# Side-chain swaps in a minibinder for a fungal inhibitor I9 domain

The starting design was a 94-residue minibinder modelled against an inhibitor I9 domain-containing protein from Agaricomycetes.

Target sequence: MSTQSTACIVVFKDHATQDQIDRYAEQINGGGGAVTARYDSVLKGFAATLTASQLQSFQGDDIIQYIEPDQVITIAPPGSDVQ

Starting binder sequence: EARRRAFPGYLIEYELEPPDDDDPDLYLLTLTITASEDADGITMSDLLDFLEDILPDLGVEFKSKREALEAIDRLPDETSGSATVSFPVRRKPQ

Predicted complex (target, then binder):
């Protein structure tokens, strides 16, 4: 039931076509991952949760520039400076 | 000019500062992220979603998309109450 997947930002090389990017998105959605957002202005790519298989496979693909983890940024709440 | 977006426990604000004299099309886009008592955390994709929405409205693009992602990566985890990050941006043609 629970699957291991990793939230990632997938960034494509400049020569990637929209059709190619769409096919990756369909593959992710059909293969146990999920595309959560698509980007064009901020970068060429998308945010997705990837299975370990997908992550390993995609890192070898020529059309992908890089994949970065979707980090959580934690800013200390105001009460944390009570000392 | 200041715009806002609220997330559970967070508020993102931005300002676009006009350029110095050297490059009239170069601006500085500054985000301020303010945390409340019950903040869980904001993800890089939350910031990217926000930026994806505002860059076309402002008519600007990042000077360097890689440096922008690196700047987001460097946001401190231990800032009390708020954090800021700034990005050089250029006015898009047309």
């Amino acid at each position: 039931m629970s699957t291991q997947s990793t939230a990632c930002i997938v960034v494509f090389k400049d020569h990637a076509t929209q059709d190619q990017i769409d096919r990756y998105a369909e593959q992710i959605n059909g293969g146990g991952g999920a595309v959560t957002a698509r980007y064009d202005s901020v970068l060429k790519g998308f945010a997705a949760t990837l299975t370990a298989s997908q992550l390993q496979s995609f890192q070898g693909d020529d059309i992908i520039q890089y994949i970065e983890p979707d980090q959580v940024i934690t800013i200390a709440p105001p009460g944390s400076d009570v000392q | 000019e200041a715009r806002r977006r609220a997330f559970p426990g967070y508020l993102i604000e931005y300002e676009l500062e006009p350029p110095d004299d050297d490059d009239p099309d170069l601006y500085l886009l500054t985000l301020t992220i303010t945390a409340s008592e019950d903040a869980d955390g904001i993800t890089m994709s939350d910031l990217l979603d926000f930026l994806e929405d505002i860059l076309p409205d402002l008519g600007v693009e990042f000077k360097s998309k890689r440096e922008a992602l690196e700047a987001i990566d460097r946001l401190p985890d231990e800032t009390s109450g708020s954090a800021t990050v700034s990005f050089p941006v250029r006015r898009k043609p047309q």

The binder sat across two neighbouring regions of the target. Along the target's Gln71 to Ala76 stretch, binder residues Ile42, Met44, Thr79 and Gly81 formed backbone hydrogen bonds, while Tyr10, Ile33, Ala35 and Ala83 surrounded target Ile75.

The binder's first helix lay against target Tyr39 and the loop from Asp40 to Leu43. From that helix, Leu48 touched target Ile9, Tyr39, Val42 and Leu43, and Glu52 hydrogen-bonded to the loop's backbone. The second helix placed Lys65 and Leu69 against target Leu43.

All structures and binding effects described here were computed, and only experiments could confirm them. Each variant was made from the best design so far and compared with it, and every swap refers to a binder residue.

## Leu26Glu + Gly81Pro

This pair left predicted binding about the same and was not kept. Position 26 had no steady target contact with either side chain. Proline has no amide hydrogen to donate, and the backbone hydrogen bond from Gly81 to target Ala76 disappeared, which suggests that this bond was dispensable here.

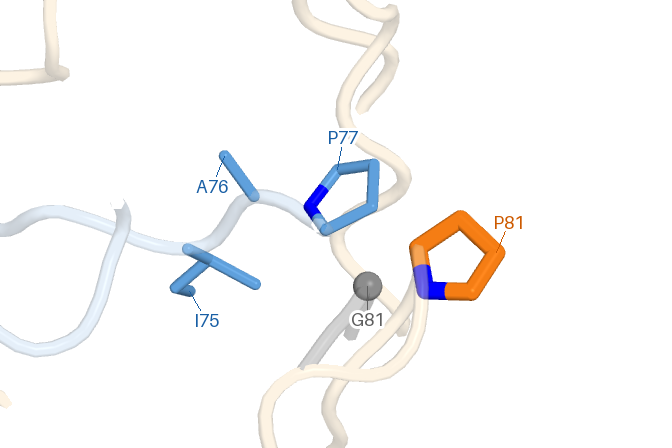
Gly81Pro near target Ile75, Ala76 and Pro77, with the old side chain gray, the new one orange and target residues blue. These views use one predicted model apiece and draw its polar contacts as dashes; the text goes by what most predictions agree on, which may be fewer bonds.

## Leu47Ser + Glu52Asp + Arg66Ala

The variant underperformed in silico. The shorter Asp52 retained the hydrogen bonds to the target loop but no longer lay against target Asp40, and binder Asp49 lost its bond to target Tyr39. Position 47 still only grazed target Ile73, and Ala66 still met target Tyr66. These modest changes did not single out a cause.

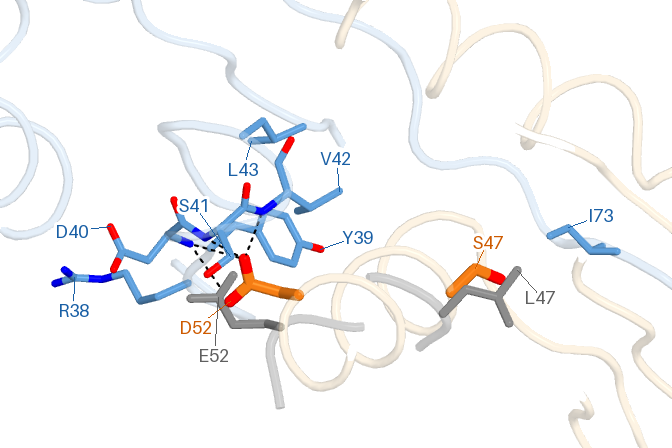
Glu52Asp and Leu47Ser with target Arg38 to Leu43 and Ile73.

## Gly41Met + Ile42Arg + Glu52Tyr

These swaps were predicted to diminish binding sharply. The variant could not be placed reliably on the target, so its contacts were unknown. It had given up the Glu52 carboxylate, added bulk at Gly41 and put a charge where Ile42 had met target Ile73. Any of these could have contributed.

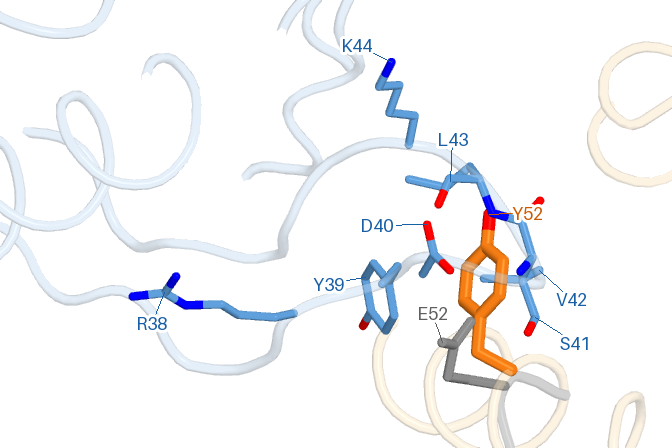
Glu52Tyr beside target Arg38 to Lys44, with the variant laid onto the earlier design's pose.

## Ile33Asn + Glu52Met + Pro56Met

This combination came out behind in the prediction. Met52 touched target Tyr39 and Val42 but made none of glutamate's hydrogen bonds to the loop, and Met56 lost proline's contact with target Ser41. Binder Leu48 and Leu51 also left target Val42. Asn33 gained a hydrogen bond to the backbone of target Ile75, apparently too little to compensate.

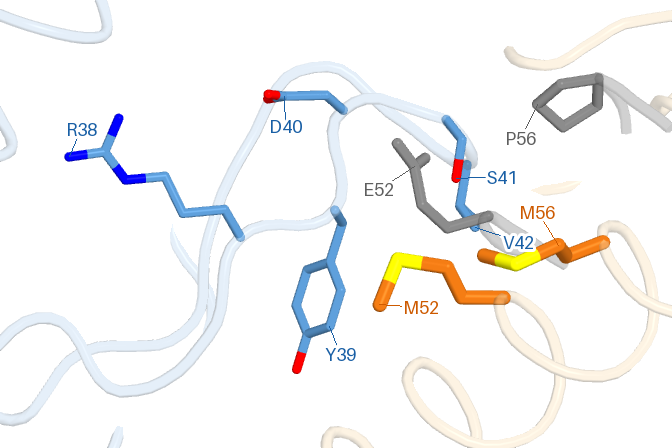
Glu52Met and Pro56Met beside target Arg38 to Val42.

## Glu37Ala + Thr79Lys

In silico, the variant was about level with the best design so far. Position 37 only brushed target Pro77 before and after. Lys79 lost threonine's backbone hydrogen bond to target Ala76, another hint that this end of the interface tolerated change.

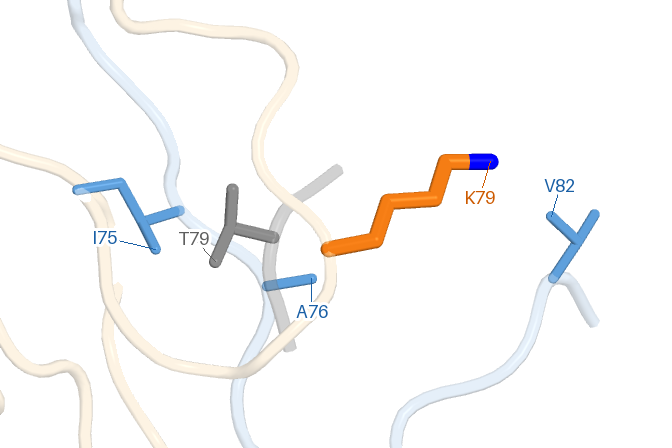
Thr79Lys near target Ile75, Ala76 and Val82.

## Pro56Ala + Asp77Ala

Predicted binding hardly moved. Ala56 gave up the contact with target Ser41, and Ala77 lost a faint one with target Thr74. Both looked peripheral, which made the lost Pro56 contact a less likely explanation for the earlier methionine variant's decline.

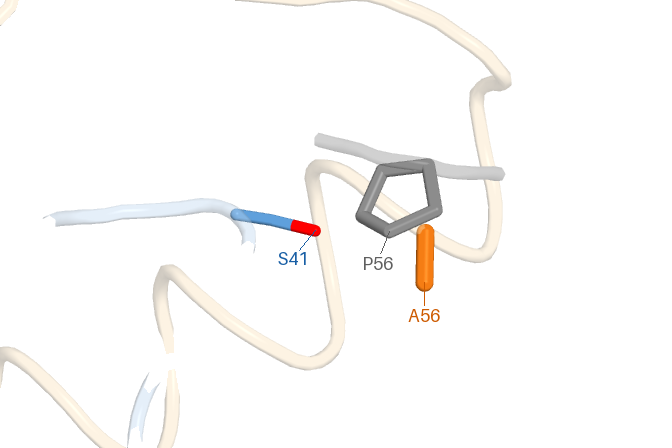
Pro56Ala beside target Ser41.

## Glu37His + Ile42Leu + Asp49Arg

These swaps made no clear difference in the prediction, and the starting design remained the best so far. Leu42 kept the backbone hydrogen bond to target Ile73 without isoleucine's side-chain contact. Arg49 lost the hydrogen bond to target Tyr39, and His37 had no steady partner. None of the lost contacts appeared essential.

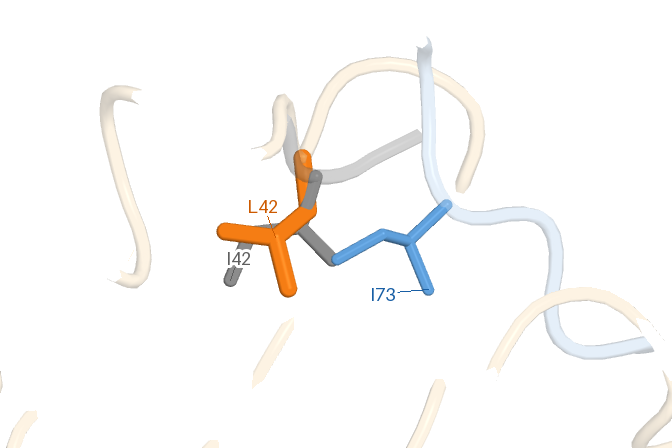
Ile42Leu beside target Ile73.

## Glu52Tyr + Leu55Ala + Leu69Asp

The variant fell far behind in the prediction, with no trustworthy bound arrangement to inspect. Besides replacing Glu52, it trimmed Leu55, which had covered target Ser41 and Val42, and put an acid where Leu69 had met target Leu43 and Tyr66. Losing hydrogen bonds and nonpolar cover together was a plausible cause.

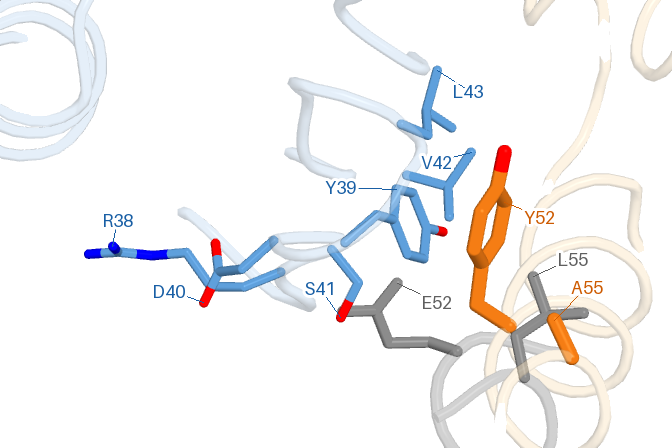
Glu52Tyr and Leu55Ala with target Arg38 to Leu43.

## Asp49Lys + Leu51Arg + Glu52Phe

This set underperformed heavily in silico. Phe52 rested on target Tyr39, Val42 and Leu43, but its ring could not hydrogen-bond to the loop. Lys49 touched target Tyr39 without bonding to it, Arg51 left target Val42, and binder Leu48 lost target Val42 and Leu43. Binder Lys65 found new partners, including a salt bridge to target Asp14, suggesting that the binder had shifted.

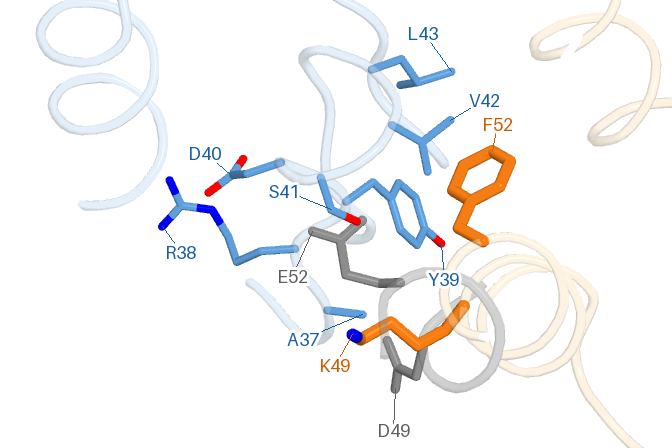
Glu52Phe and Asp49Lys beside target Ala37 to Leu43.

## Asp40Val + Gly41Thr + Lys65Arg

Together these swaps were predicted to boost binding, and the variant became the best design so far. Binder positions 40 and 41 had scarcely reached the target. Now Val40 formed a backbone hydrogen bond with target Ile75, and Thr41 lay against target Val72. Binder Asp77 and Thr79 also gained backbone bonds to target Thr74.

Valine and threonine branch at the beta carbon and favor strands, so they may have steadied this pairing. Arg65 kept lysine's contacts with target Val42 and Leu43 and added hydrogen bonds to the backbone of target Asp40 and Ser41. The gain could not be assigned to any one swap.

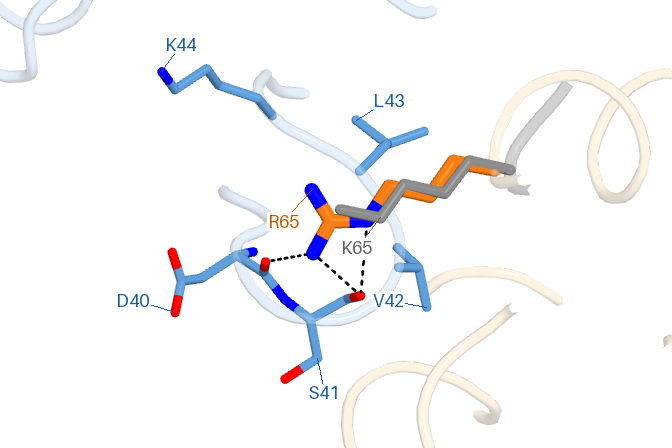
Lys65Arg beside target Asp40 to Lys44.

## Leu69Met + Ser80Ala

The pair outperformed the best design so far in silico and was carried forward with the previous three swaps. Met69 stayed on target Leu43 and traded target Tyr66 for Glu68. Ala80 touched target Val82, as serine had. Flexible methionine may have fitted its site better, or alanine may have better suited its nonpolar neighbour, but neither was tried alone.

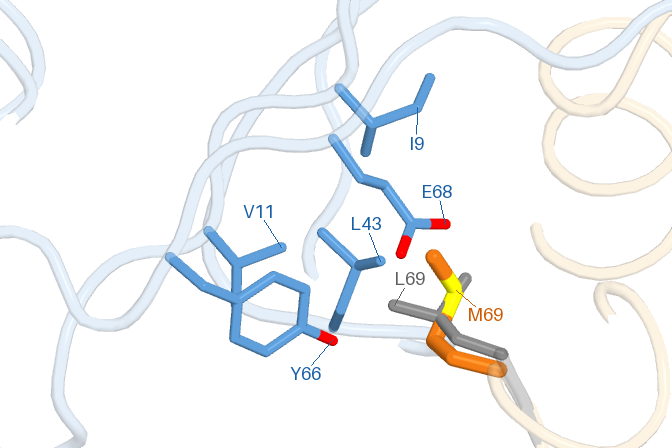
Leu69Met among target Ile9, Val11, Leu43, Tyr66 and Glu68.

## Ala39Pro + Leu48Ile

A large drop in binding was predicted for this pair. Ile48 kept target Ile9, Tyr39 and Leu43 but lost Val42, and the acidic binder Glu52 ended up close to the like charge of target Asp40. Pro39 gained contact with target Pro77. Isoleucine branches nearer the backbone than leucine and may have seated the helix differently, though the proline could also have mattered.

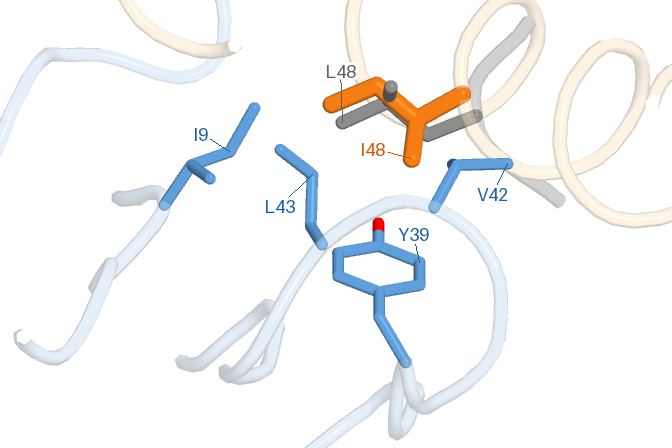
Leu48Ile among target Ile9, Tyr39, Val42 and Leu43.

## Thr41Glu + Thr79Val

The prediction was essentially unchanged, and neither swap was kept. Glu41 still touched target Val72, and Val79 preserved the backbone hydrogen bonds to target Thr74 and Ala76. Beta branching at position 41 therefore did not seem to be required.

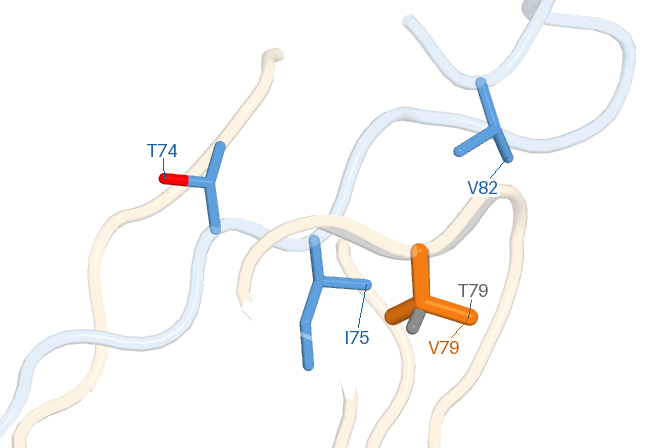
Thr79Val near target Thr74, Ile75 and Val82.

## Arg65Lys + Thr79Ser

This variant performed about as well in silico as the best design so far. Lys65 bonded to the backbone of target Asp40 and touched Val42, but lacked arginine's contacts with target Ser41 and Leu43. Ser79 kept its backbone bonds. Since lysine could return at little apparent cost, arginine alone was unlikely to explain the earlier gain.

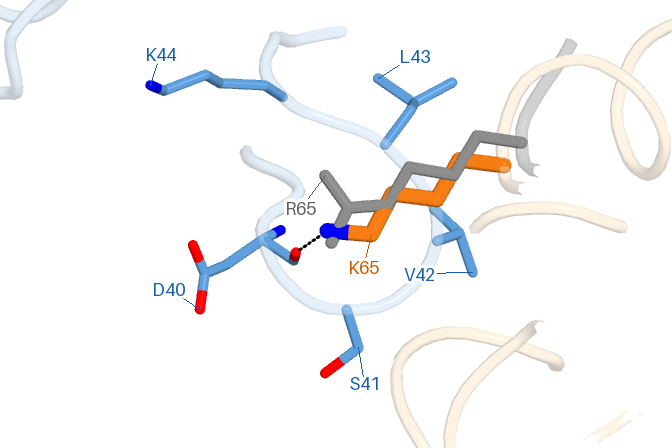
Arg65Lys beside target Asp40 to Lys44.

## Tyr10Leu + Ala39Pro + Pro76Met

These changes were predicted to diminish binding. Position 10, by then without steady contact, grazed target Ile75 as leucine. Pro39 met target Pro77, and Met76 spread across target Gln71 to Ile73. However, binder Leu75 left target Ile73, and binder Asp77 and Thr79 lost their backbone bonds to target Thr74. The new contacts may have come at the expense of strand pairing.

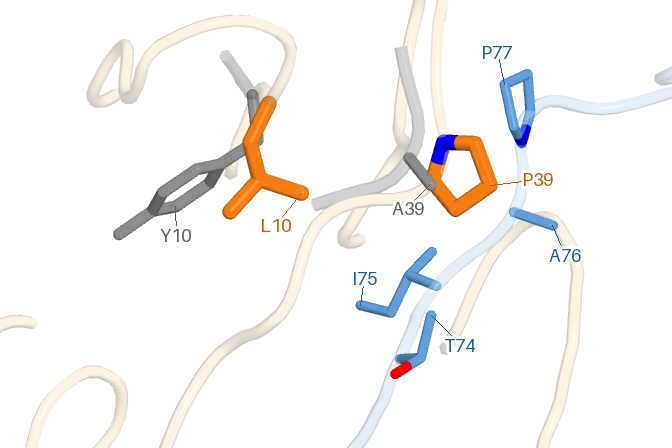
Ala39Pro and Tyr10Leu near target Thr74 to Pro77.

## Leu75Asp + Thr79Ser

The pair came out behind in the prediction. Asp75 lost leucine's contact with target Ile73, while binder Ser79 and Asp77 lost their backbone bonds to the target. Thr79Ser had been tolerated earlier, so the likelier cause was the charge at position 75, a poor match for a nonpolar partner.

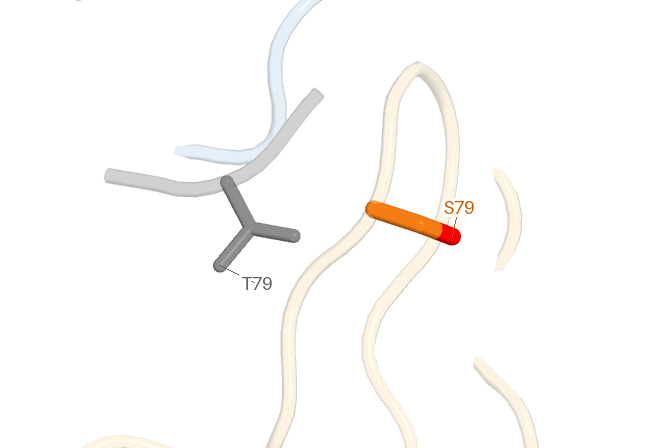
Thr79Ser with the old binder laid onto the new pose, and no target residue close enough to be drawn.

## Arg65Trp + Asp73Leu

This variant underperformed in silico. Trp65 touched target Leu43 but lost arginine's hydrogen bonds to the loop, and binder Met44 and Met69 lost contact with target Ile9 and Leu43, respectively. Leu73 removed an acid near target Glu68 and met target Gln71. Any relief of charge repulsion was apparently outweighed, perhaps because the bulky ring disturbed its neighbours.

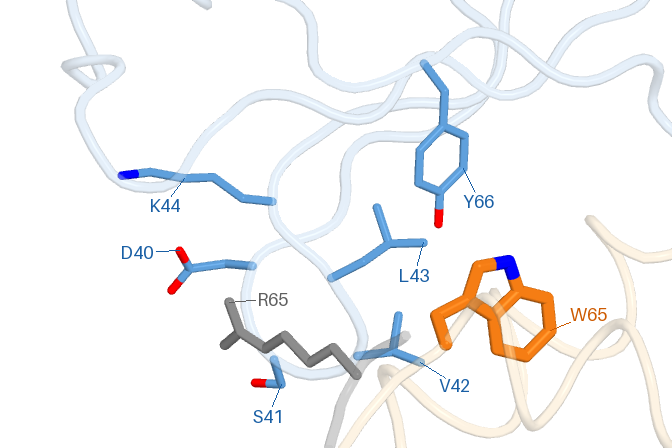
Arg65Trp beside target Asp40 to Lys44 and Tyr66.

## Glu37Ala + Leu48Ile + Gly81Pro

Binding was predicted to diminish with these swaps. Ile48 held target Tyr39 and Val42 but lost Ile9 and Leu43. Ala37 still only skimmed target Pro77, and Pro81 exchanged the backbone bond to target Ala76 for contact with Pro78. Both of those swaps had been tolerated in variants of the starting design, leaving Leu48Ile the main suspect.

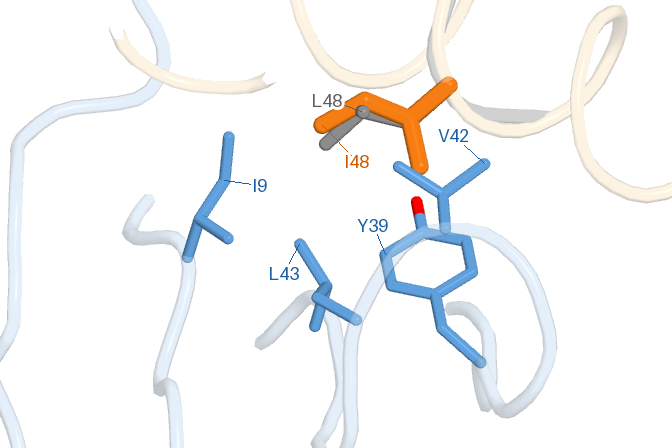
Leu48Ile with target Ile9, Tyr39, Val42 and Leu43.

## Leu48Phe + Glu52Asp

The variant came out far behind in the prediction. Phe48 touched the same target residues as leucine, and Asp52 still bonded to the loop, so their own contacts did not explain the drop. Nearby, binder Arg65 lost its hydrogen bonds to target Asp40 and Ser41, and binder Asp49 lost its bond to target Tyr39. A larger ring beside a shorter acid may have distorted the fit.

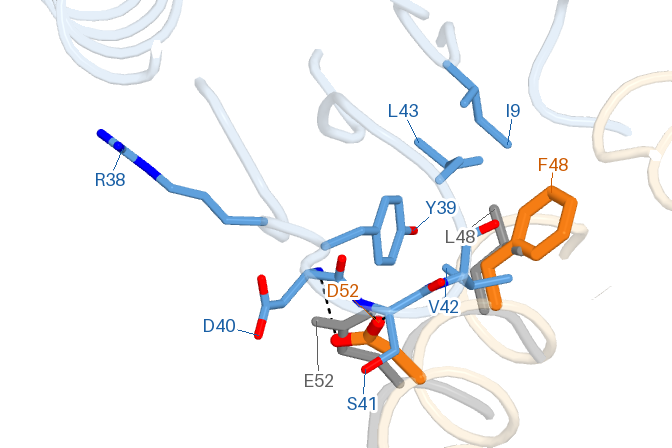
Glu52Asp and Leu48Phe with target Ile9 and Arg38 to Leu43.

## The final design

The best design overall carried Asp40Val + Gly41Thr + Lys65Arg + Leu69Met + Ser80Ala. It came out far ahead of the starting design in the prediction, and its interface was modelled with confidence.

Final binder sequence: EARRRAFPGYLIEYELEPPDDDDPDLYLLTLTITASEDAVTITMSDLLDFLEDILPDLGVEFKSRREAMEAIDRLPDETAGSATVSFPVRRKPQ

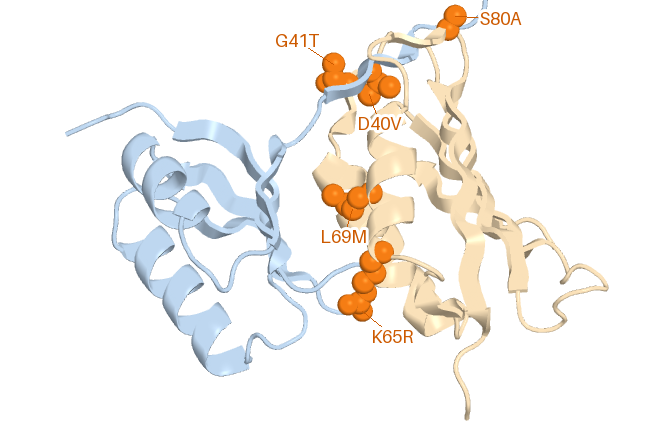
The whole final complex, with the target pale blue, the binder pale orange and side chains that differ from the start as orange spheres.

## What this target wants from a binder

The predictions favored a close fit around target Tyr39 to Leu43, with glutamate at binder position 52 to hydrogen-bond to the loop's backbone and leucine at 48 to cover the nonpolar patch beside it. Every variant that replaced either residue fell behind, even with aspartate or isoleucine, although other swaps were always present. Arginine or lysine suited position 65, where a long chain could touch target Val42 and bond to the loop. Methionine at 69 covered target Leu43 in the best design.

Along target Gln71 to Ala76, the predictions favored backbone pairing through binder positions 40, 42, 44, 77 and 79, with valine at 40 and nonpolar side chains against target Ile73 and Ile75, notably binder Leu75. Positions 37, 41, 49, 56 and 79 accepted some variety.

The changes to avoid, on this computed evidence, were aromatic rings at 48, 52 or 65, proline at 39, and charges replacing the nonpolar residues at 42, 51, 69 or 75. Each appeared only in combinations that underperformed, so their individual costs remained uncertain.